Single-residue edits to a nanobody modelled against a lipocalin-like protein

The target was a lipocalin-like domain-containing protein from Bacteroidales.

Target sequence: MTAKRLFNTILATIALTTLASCEIETSDNGDFDGFWHLERVDTLATGGTLDLSKKRVFWGVQYKLISVRDVDKDKQHGYYLRFKQTSDKIVTHTPYKDNWHQDKGDNGGDHPIDDPKQLAPYGINNLEEEFVKEKLNGGQMILRSKTLRLKFKRF

Starting nanobody (VHH), numbered sequentially along the chain: EVQLVESGGGVVQPGRSLRLSCAASGFTLSDYTMHWVRQAPGKGLEWIGNIFKFDFLMYNPSLKSLVTISRDDSTNTLYLQMNSLRAEDTAIYYCARAKRFGKVRIGDFDSWGKGTLVTVSS

Modelled complex:
């Protein structure tokens, strides 16, 4: 590659990287983006607590999805949900059983969840669940639904 | 020295499948978030998807059902399976490394391969 062609390639790459920052279908969910270890679930009505600090239950938040999984109990994949975020709330909705993020394939691909009990191990009790953000920064997240308070540590 | 080397590109007919490889050295793949990104002629970069610890996968929704990302930790190799290829899938395909799971932005990728060209043409 001649120096002229290398120079033109570098210039085109620089221009495309600036355009890619503007063009990529991405999300910047602020501090909500990340890999969150679910440390504790408090039941508001009873004051009961579930200590998950030694379990491997995670919320992976990236793009437009929340992926939830118990690494030790879920064989291949857990579940994913869509969400909306405002300044003070996260609303999860439209849960699916994750099967390689496919519409079809072995085992029929991803499929919608219509029984919210399948989501209970991850701190979600409804197919559409509203969480108030009680804390969210670079290291900690506390989400409160009508029934639960979830405490996370960024992994 | 961190290196990412893509391979498996070439000329392929429409409707065919192709698997790309990304061989990593100088680090352990499973310690990082690994991404596939492509750039079609005259277009910006398009994020394909990523894989993180415990096989946490995310895909660009516009490419759902067209691609599958996997990782072989024993060979430290990342894969991109592409199916039912079309002319618009002609692009340079890159693998890229990020320290954190979360944001999908060019500035978050700290290492890139040189890319492998896929041309879908009859």
């Amino acid at each position: 590659m001649t120096a002229k062609r290398l120079f033109n390639t570098i210039l085109a790459t620089i221009a495309l990287t600036t355009l890619a920052s503007c063009e990529i279908e991405t999300s910047d969910n602020g501090d909500f983006d990340g890999f969150w270890h679910l440390e504790r679930v408090d039941t508001l009505a009873t004051g009961g607590t579930l200590d998950l600090s030694k379990k491997r239950v995670f919320w992976g938040v990236q793009y437009k999805l929340i992926s939830v999984r118990d690494v030790d109990k879920d064989k291949q994949h857990g579940y994913y949900l869509r969400f909306k975020q405002t300044s003070d709330k996260i609303v999860t909705h439209t849960p699916y059983k994750d099967n390689w993020h496919q519409d079809k394939g072995d085992n029929g691909g991803d499929h919608p969840i219509d029984d919210p009990k399948q989501l209970a191990p991850y701190g979600i009790n409804n197919l559409e669940e509203e969480f108030v953000k009680e804390k969210l920064n670079g290291g900690q997240m506390i989400l409160r639904s009508k029934t639960l308070r979830l405490k996370f540590k960024r992994f | 020295e961190v290196q990412l080397v893509e391979s498996g590109g070439g000329v392929v007919q429409p409707g065919r499948s192709l698997r790309l490889s990304c061989a990593a050295s100088g680090f352990t793949l499973s310690d990082y978030t690994m991404h596939w990104v492509r750039q079609a002629p005259g277009k910006g970069l398009e994020w394909i998807g990523n894989i993180f610890k415990f096989d946490f996968l995310m895909y660009n929704p516009s490419l759902k059902s067209l691609v599958t990302i996997s990782r072989d930790d024993s060979t430290n190799t990342l894969y991109l399976q592409m199916n039912s290829l079309r002319a618009e899938d002609t692009a340079i395909y890159y693998c890229a490394r990020a320290k954190r799971f979360g944001k999908v932005r060019i500035g978050d990728f700290d290492s890139w391969g040189k890319g492998t060209l896929v041309t879908v043409s009859s």

Structures and binding outcomes alike were computer predictions, not measurements.

Design 1 changed G to L at position 102, in the binder's CDR3, and the modelled interface deteriorated sharply relative to the starting nanobody, which remained the baseline. The glycine had made a backbone hydrogen bond to target Q62. Leucine kept this bond and added packing against target G34, F35, G60 and Q62. However, the pose shifted, binder F101 lost its packing against target Q62, and binder K64 lost its salt bridge to target D103. The bulky side chain probably found room only at the expense of existing contacts.

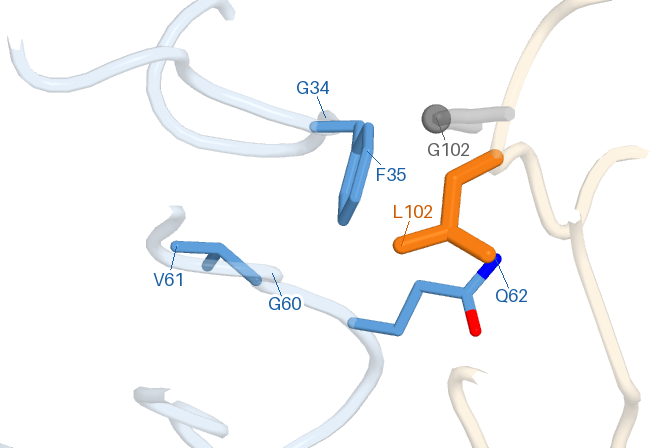
G to L at position 102 near target G34, F35, G60 and Q62, with the old binder overlaid on the new pose (old side chain gray, new side chain orange, target residues blue). Here and below, any dashes link polar atoms that lie close in one sampled model; the text counts only contacts that most of the models share.

Design 2, F to L at position 54 in CDR2, came out behind the baseline in the prediction. The phenylalanine had rested against target F35, F58 and V71. Leucine retained the contacts with F58 and V71 and the backbone hydrogen bond to target R69, but no longer reached F35. Its neighbour, binder K53, also lost contact with target F155. An aromatic ring appeared to cover this hydrophobic patch better than a smaller, branched side chain.

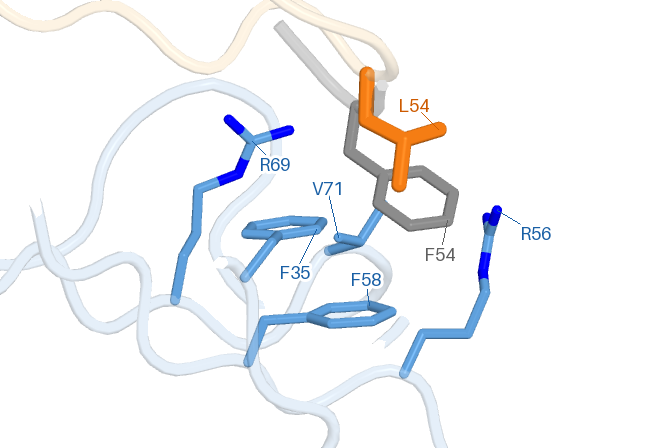
F to L at position 54, with target F35, F58, R69 and V71.

In design 3, the edit was G to Y at position 102, and the modelled interface deteriorated. Tyrosine lay against target D33 and G34, but the backbone hydrogen bond to target Q62 disappeared. In the shifted pose, binder K103 lost its salt bridge to target D28 and its hydrogen bond to the backbone of target G30. Like leucine, this large residue seemed to disturb the surrounding loop by more than its own packing could repay.

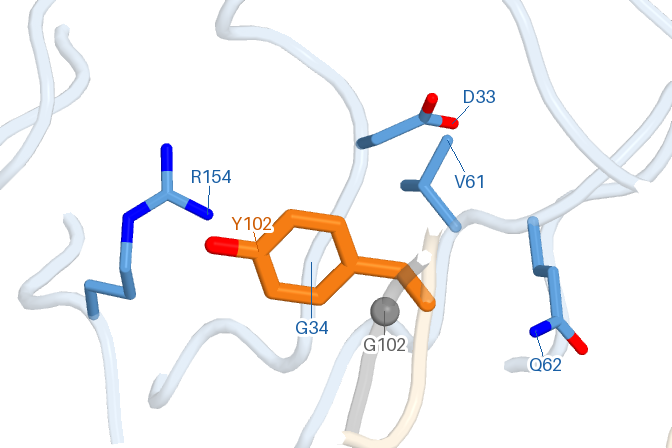
G to Y at position 102, with target D33, G34 and Q62.

Design 4 changed K to P at position 53 in CDR2 and came out ahead in the prediction. Lysine had touched target F155, whereas proline lay against both F155 and F35. The pose adjusted so that binder F52 gained target G34 and G60, although binder F101 left target G34 and F35, and binder N50 lost its hydrogen bond to target Q62. A compact nonpolar ring plausibly suited this aromatic surface better than a flexible, charged side chain. This design became the baseline.

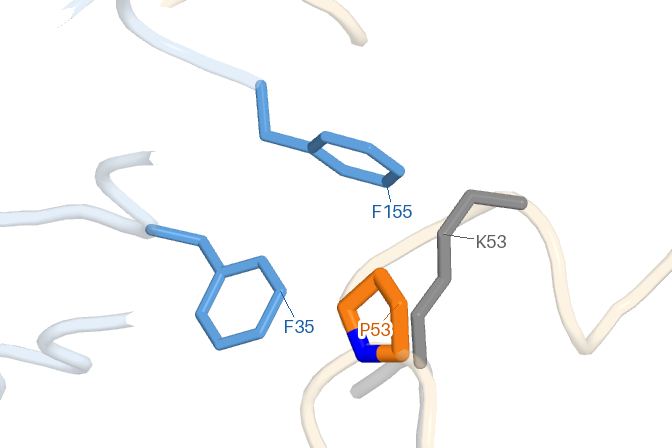
K to P at position 53, with target F35 and F155.

Design 5, P to L at position 53, finished about level with the new baseline in the prediction. Leucine kept the contact with target F155 and lost that with F35, while another shift in pose restored the hydrogen bond from binder N50 to target Q62. The tie suggested that neither proline's rigidity nor its contact with target F35 was essential, and that nonpolar character might matter more. Proline was retained.

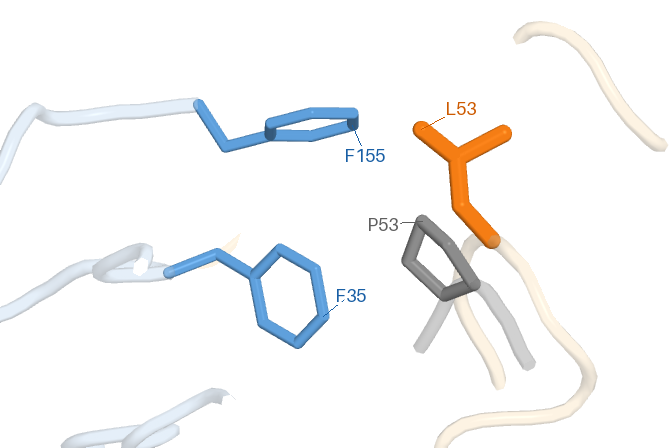
P to L at position 53, with target F35 and F155.

With F to G at position 56 in CDR2, design 6 came out far behind in the prediction. The ring had spanned target F35, F58, S67, R69 and V71. Glycine, having no side chain, only grazed target S67, R69 and Y80. Contacts gained elsewhere did not compensate, most likely because the edit uncovered a broad area of the target's strands.

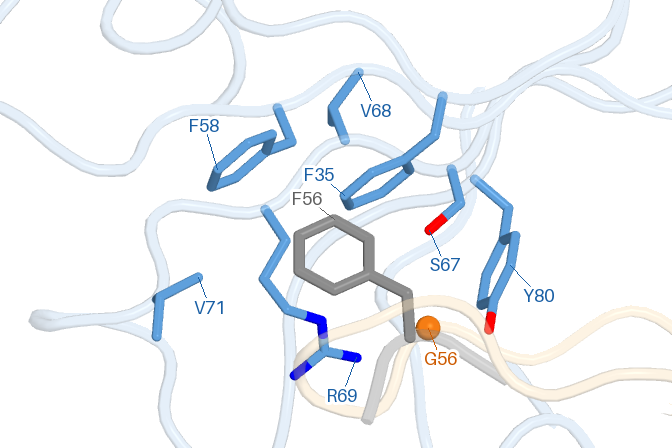
F to G at position 56, with target F35, F58, S67, R69, V71 and Y80.

Design 7 introduced F to Y at position 52, also in CDR2, and the modelled interface deteriorated markedly. Phenylalanine had fitted against target G34, F35, G60 and V61. Tyrosine hydrogen-bonded to the backbone of V61 but no longer packed against that residue or G34, and binder V67 lost its backbone hydrogen bond to target Q102. Glycines let a ring approach the target's backbone closely, so there may have been little room for an added hydroxyl, even one that found a partner.

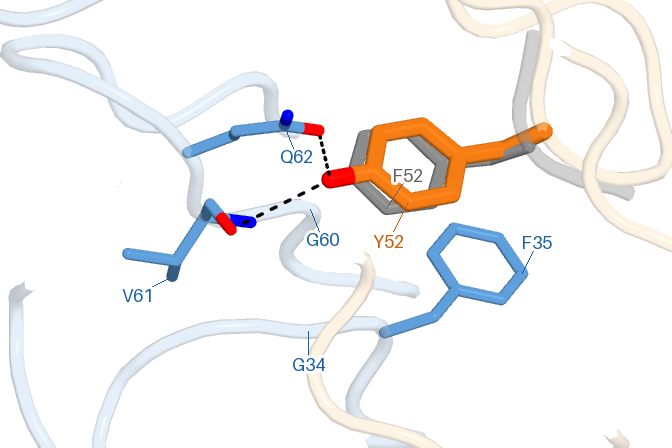
F to Y at position 52, with target G34, F35, G60 and V61.

Design 8 carried V to S at position 104 in CDR3, and the modelled interface improved. Valine had leaned against target D33 and G34, whereas the serine residue made a backbone hydrogen bond to target Q62. A small polar residue was probably easier to accommodate beside an acidic loop than a branched hydrophobic one, and may have let the backbone settle into a bonding position. The edit joined P53 in the baseline.

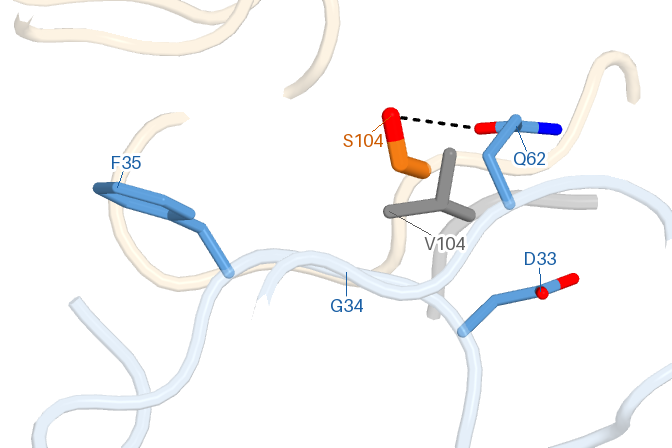
V to S at position 104, with target D33, G34 and Q62.

In design 9, Y to D at position 59 in CDR2 left the prediction essentially unchanged. The tyrosine had packed against target H101 and made a backbone hydrogen bond to it, while aspartate made only glancing contact with target L65 and H101. Binder K64 and V67 also lost interactions with target Q102 and D103. The contacts did not explain why these losses were tolerated, although this target loop may have contributed little. The baseline kept its tyrosine.

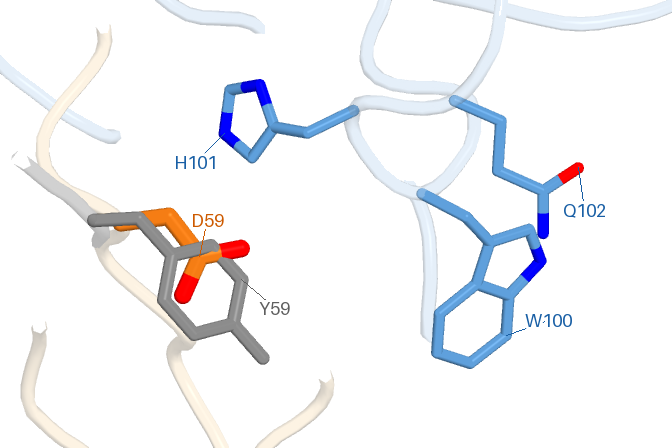
Y to D at position 59, with target W100, H101 and Q102.

Design 10 changed K to S at position 103 in CDR3, and the modelled interface held about steady. Lysine had formed a salt bridge with target D31, whereas serine merely brushed target G30 and R154. The backbone hydrogen bond from binder S104 to target Q62 was lost as well, so neither interaction appeared indispensable in this setting. Salt bridges can yield little net benefit, because the charges must shed water to pair. The edit was not carried forward.

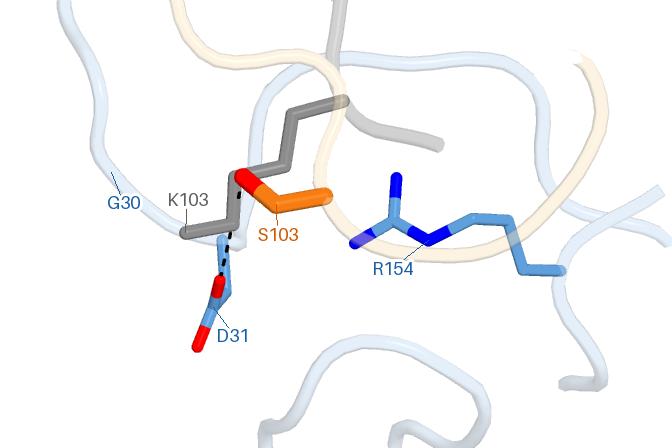
K to S at position 103, with target G30, D31 and R154 and the old binder overlaid on the new pose.

Design 11, D to I at position 108 in CDR3, came out behind in the prediction. Aspartate had made no lasting contact with the target, and isoleucine only skimmed target S27 and Q62. The pose nevertheless moved. Binder H35, N50 and F109 gained packing, but binder F101 parted from target F155, binder I106 parted from target T26, and binder S104 lost its bond to target Q62. The effect was probably indirect, perhaps through a change in the shape of CDR3.

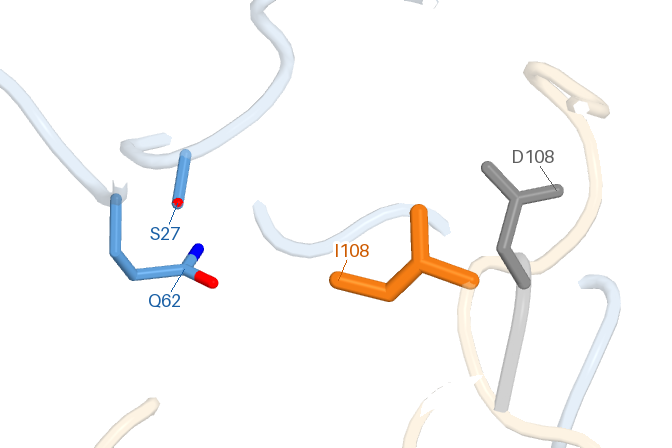
D to I at position 108, with target S27 and Q62 and the old binder overlaid on the new pose.

Design 12 made the edit F to Q at position 56 and was roughly even with the baseline in the prediction. Glutamine kept packing against target F35 and R69, gave up F58 and V71, and hydrogen-bonded to target S67, including its backbone, in a shifted pose. Set beside the glycine result, this suggested that the site needed a side chain long enough to engage the strands, and that hydrogen bonds could replace some aromatic packing. Phenylalanine stayed in the baseline.

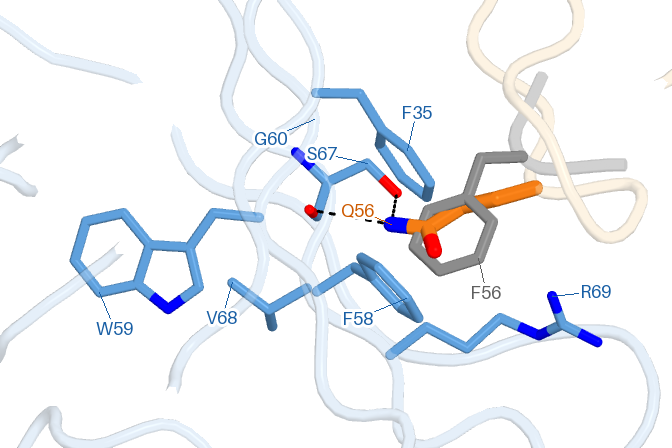
F to Q at position 56, with target F35, F58, S67 and R69.

In design 13, the edit was M to Q at position 58 in CDR2, and the modelled interface deteriorated severely. Methionine had nestled among target Q62, L65, S67 and Y80. Glutamine formed hydrogen bonds to the backbone of target G60 and L65 but kept its packing only with Q62. Because the side chains are similar in length, the likely problem was a polar amide in a site better suited to a pliable, nonpolar group.

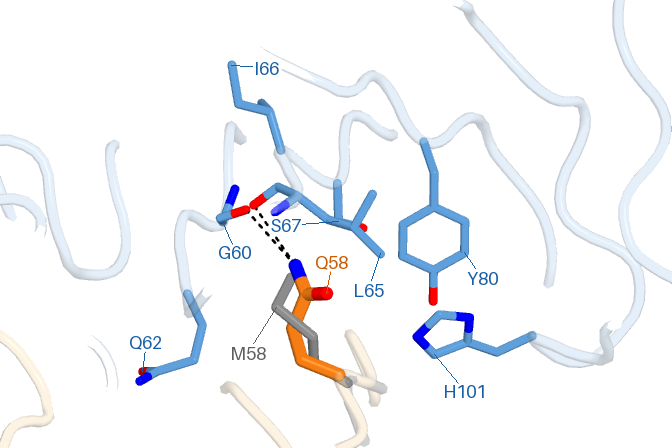
M to Q at position 58, with target G60, Q62, L65, S67 and Y80.

Design 14, G to S at position 102, came out ahead in the prediction. In the current baseline the glycine no longer bonded to target Q62 and lay only loosely beside target R154. The serine residue made a backbone hydrogen bond to R154, and binder K103 gained a main-chain hydrogen bond with the backbone of target G34, although binder I106 lost target T26. Serine may have been small enough to organize the loop without crowding it. Leucine and tyrosine had been tried in an earlier pose, however, so size was not the only difference. The edit entered the baseline.

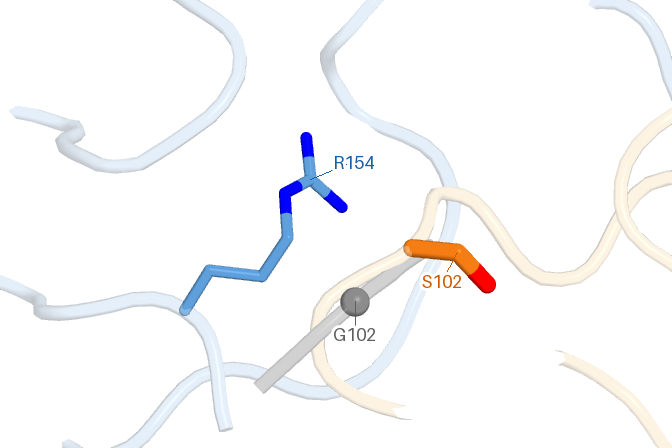
G to S at position 102, with target R154.

Design 15 repeated K to S at position 103, now beside binder S102, and the modelled interface deteriorated. Here lysine had packed against target D31 and D33, formed a salt bridge with D31, and paired its backbone with that of target G34. Serine retained only the contact with D33, and binder R105 lost its salt bridge to target D28. An edit that had been neutral in design 10 thus carried a cost, possibly because binder S102 had seated the lysine more firmly against the acidic loop. Lysine was kept.

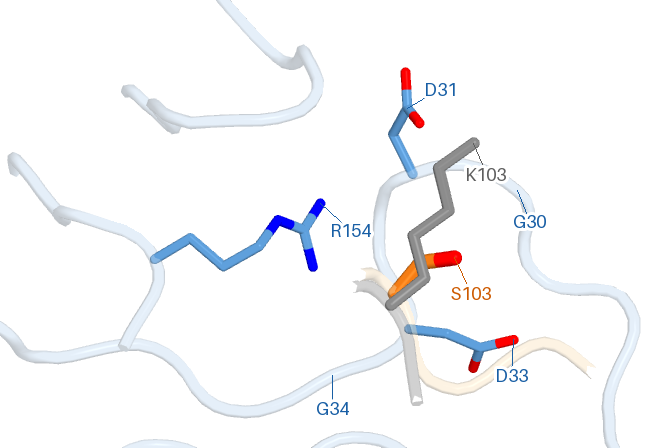
K to S at position 103, with target D31, D33 and G34.

The best design overall was design 14, which combined K to P at position 53, G to S at position 102 and V to S at position 104. It came out far ahead of the starting nanobody in the prediction, and its interface was modelled with confidence.

Final sequence: EVQLVESGGGVVQPGRSLRLSCAASGFTLSDYTMHWVRQAPGKGLEWIGNIFPFDFLMYNPSLKSLVTISRDDSTNTLYLQMNSLRAEDTAIYYCARAKRFSKSRIGDFDSWGKGTLVTVSS

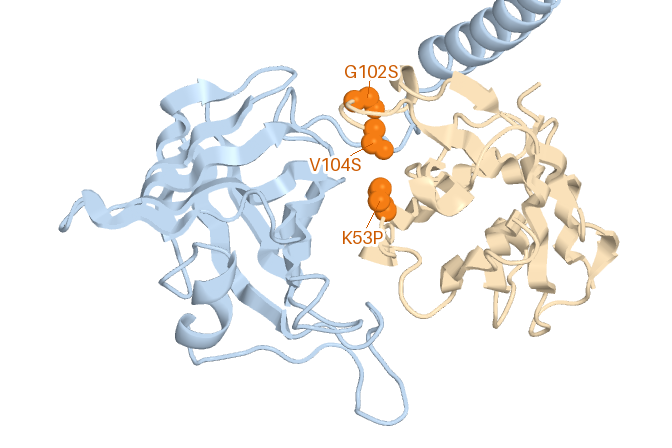
The whole final complex, with the target in pale blue, the binder in pale orange and the edited side chains P53, S102 and S104 as orange spheres.

Taken together, the predictions favored a binder whose CDR2 covered the target's strands with closely fitting, mostly nonpolar side chains. Binder F52, F54 and F56 gathered around target F35, while binder M58 lay against target Q62, L65, I66, S67 and Y80. Phenylalanine was preferred at positions 52 and 54, and methionine at 58. Position 56 accepted phenylalanine or glutamine, and position 53 did about equally well with proline or leucine. In CDR3, the predictions favored small polar serines at 102 and 104, with backbone hydrogen bonds to target R154 and Q62, and, once both were present, a lysine at 103 facing target D31 and D33. The substitutions to avoid were tyrosine at 52, leucine at 54, glycine at 56, glutamine at 58, isoleucine at 108 and, at least in the starting pose, bulky residues at 102. At positions 52 and 58 in particular, new hydrogen bonds did not make up for lost packing in the modelled interface.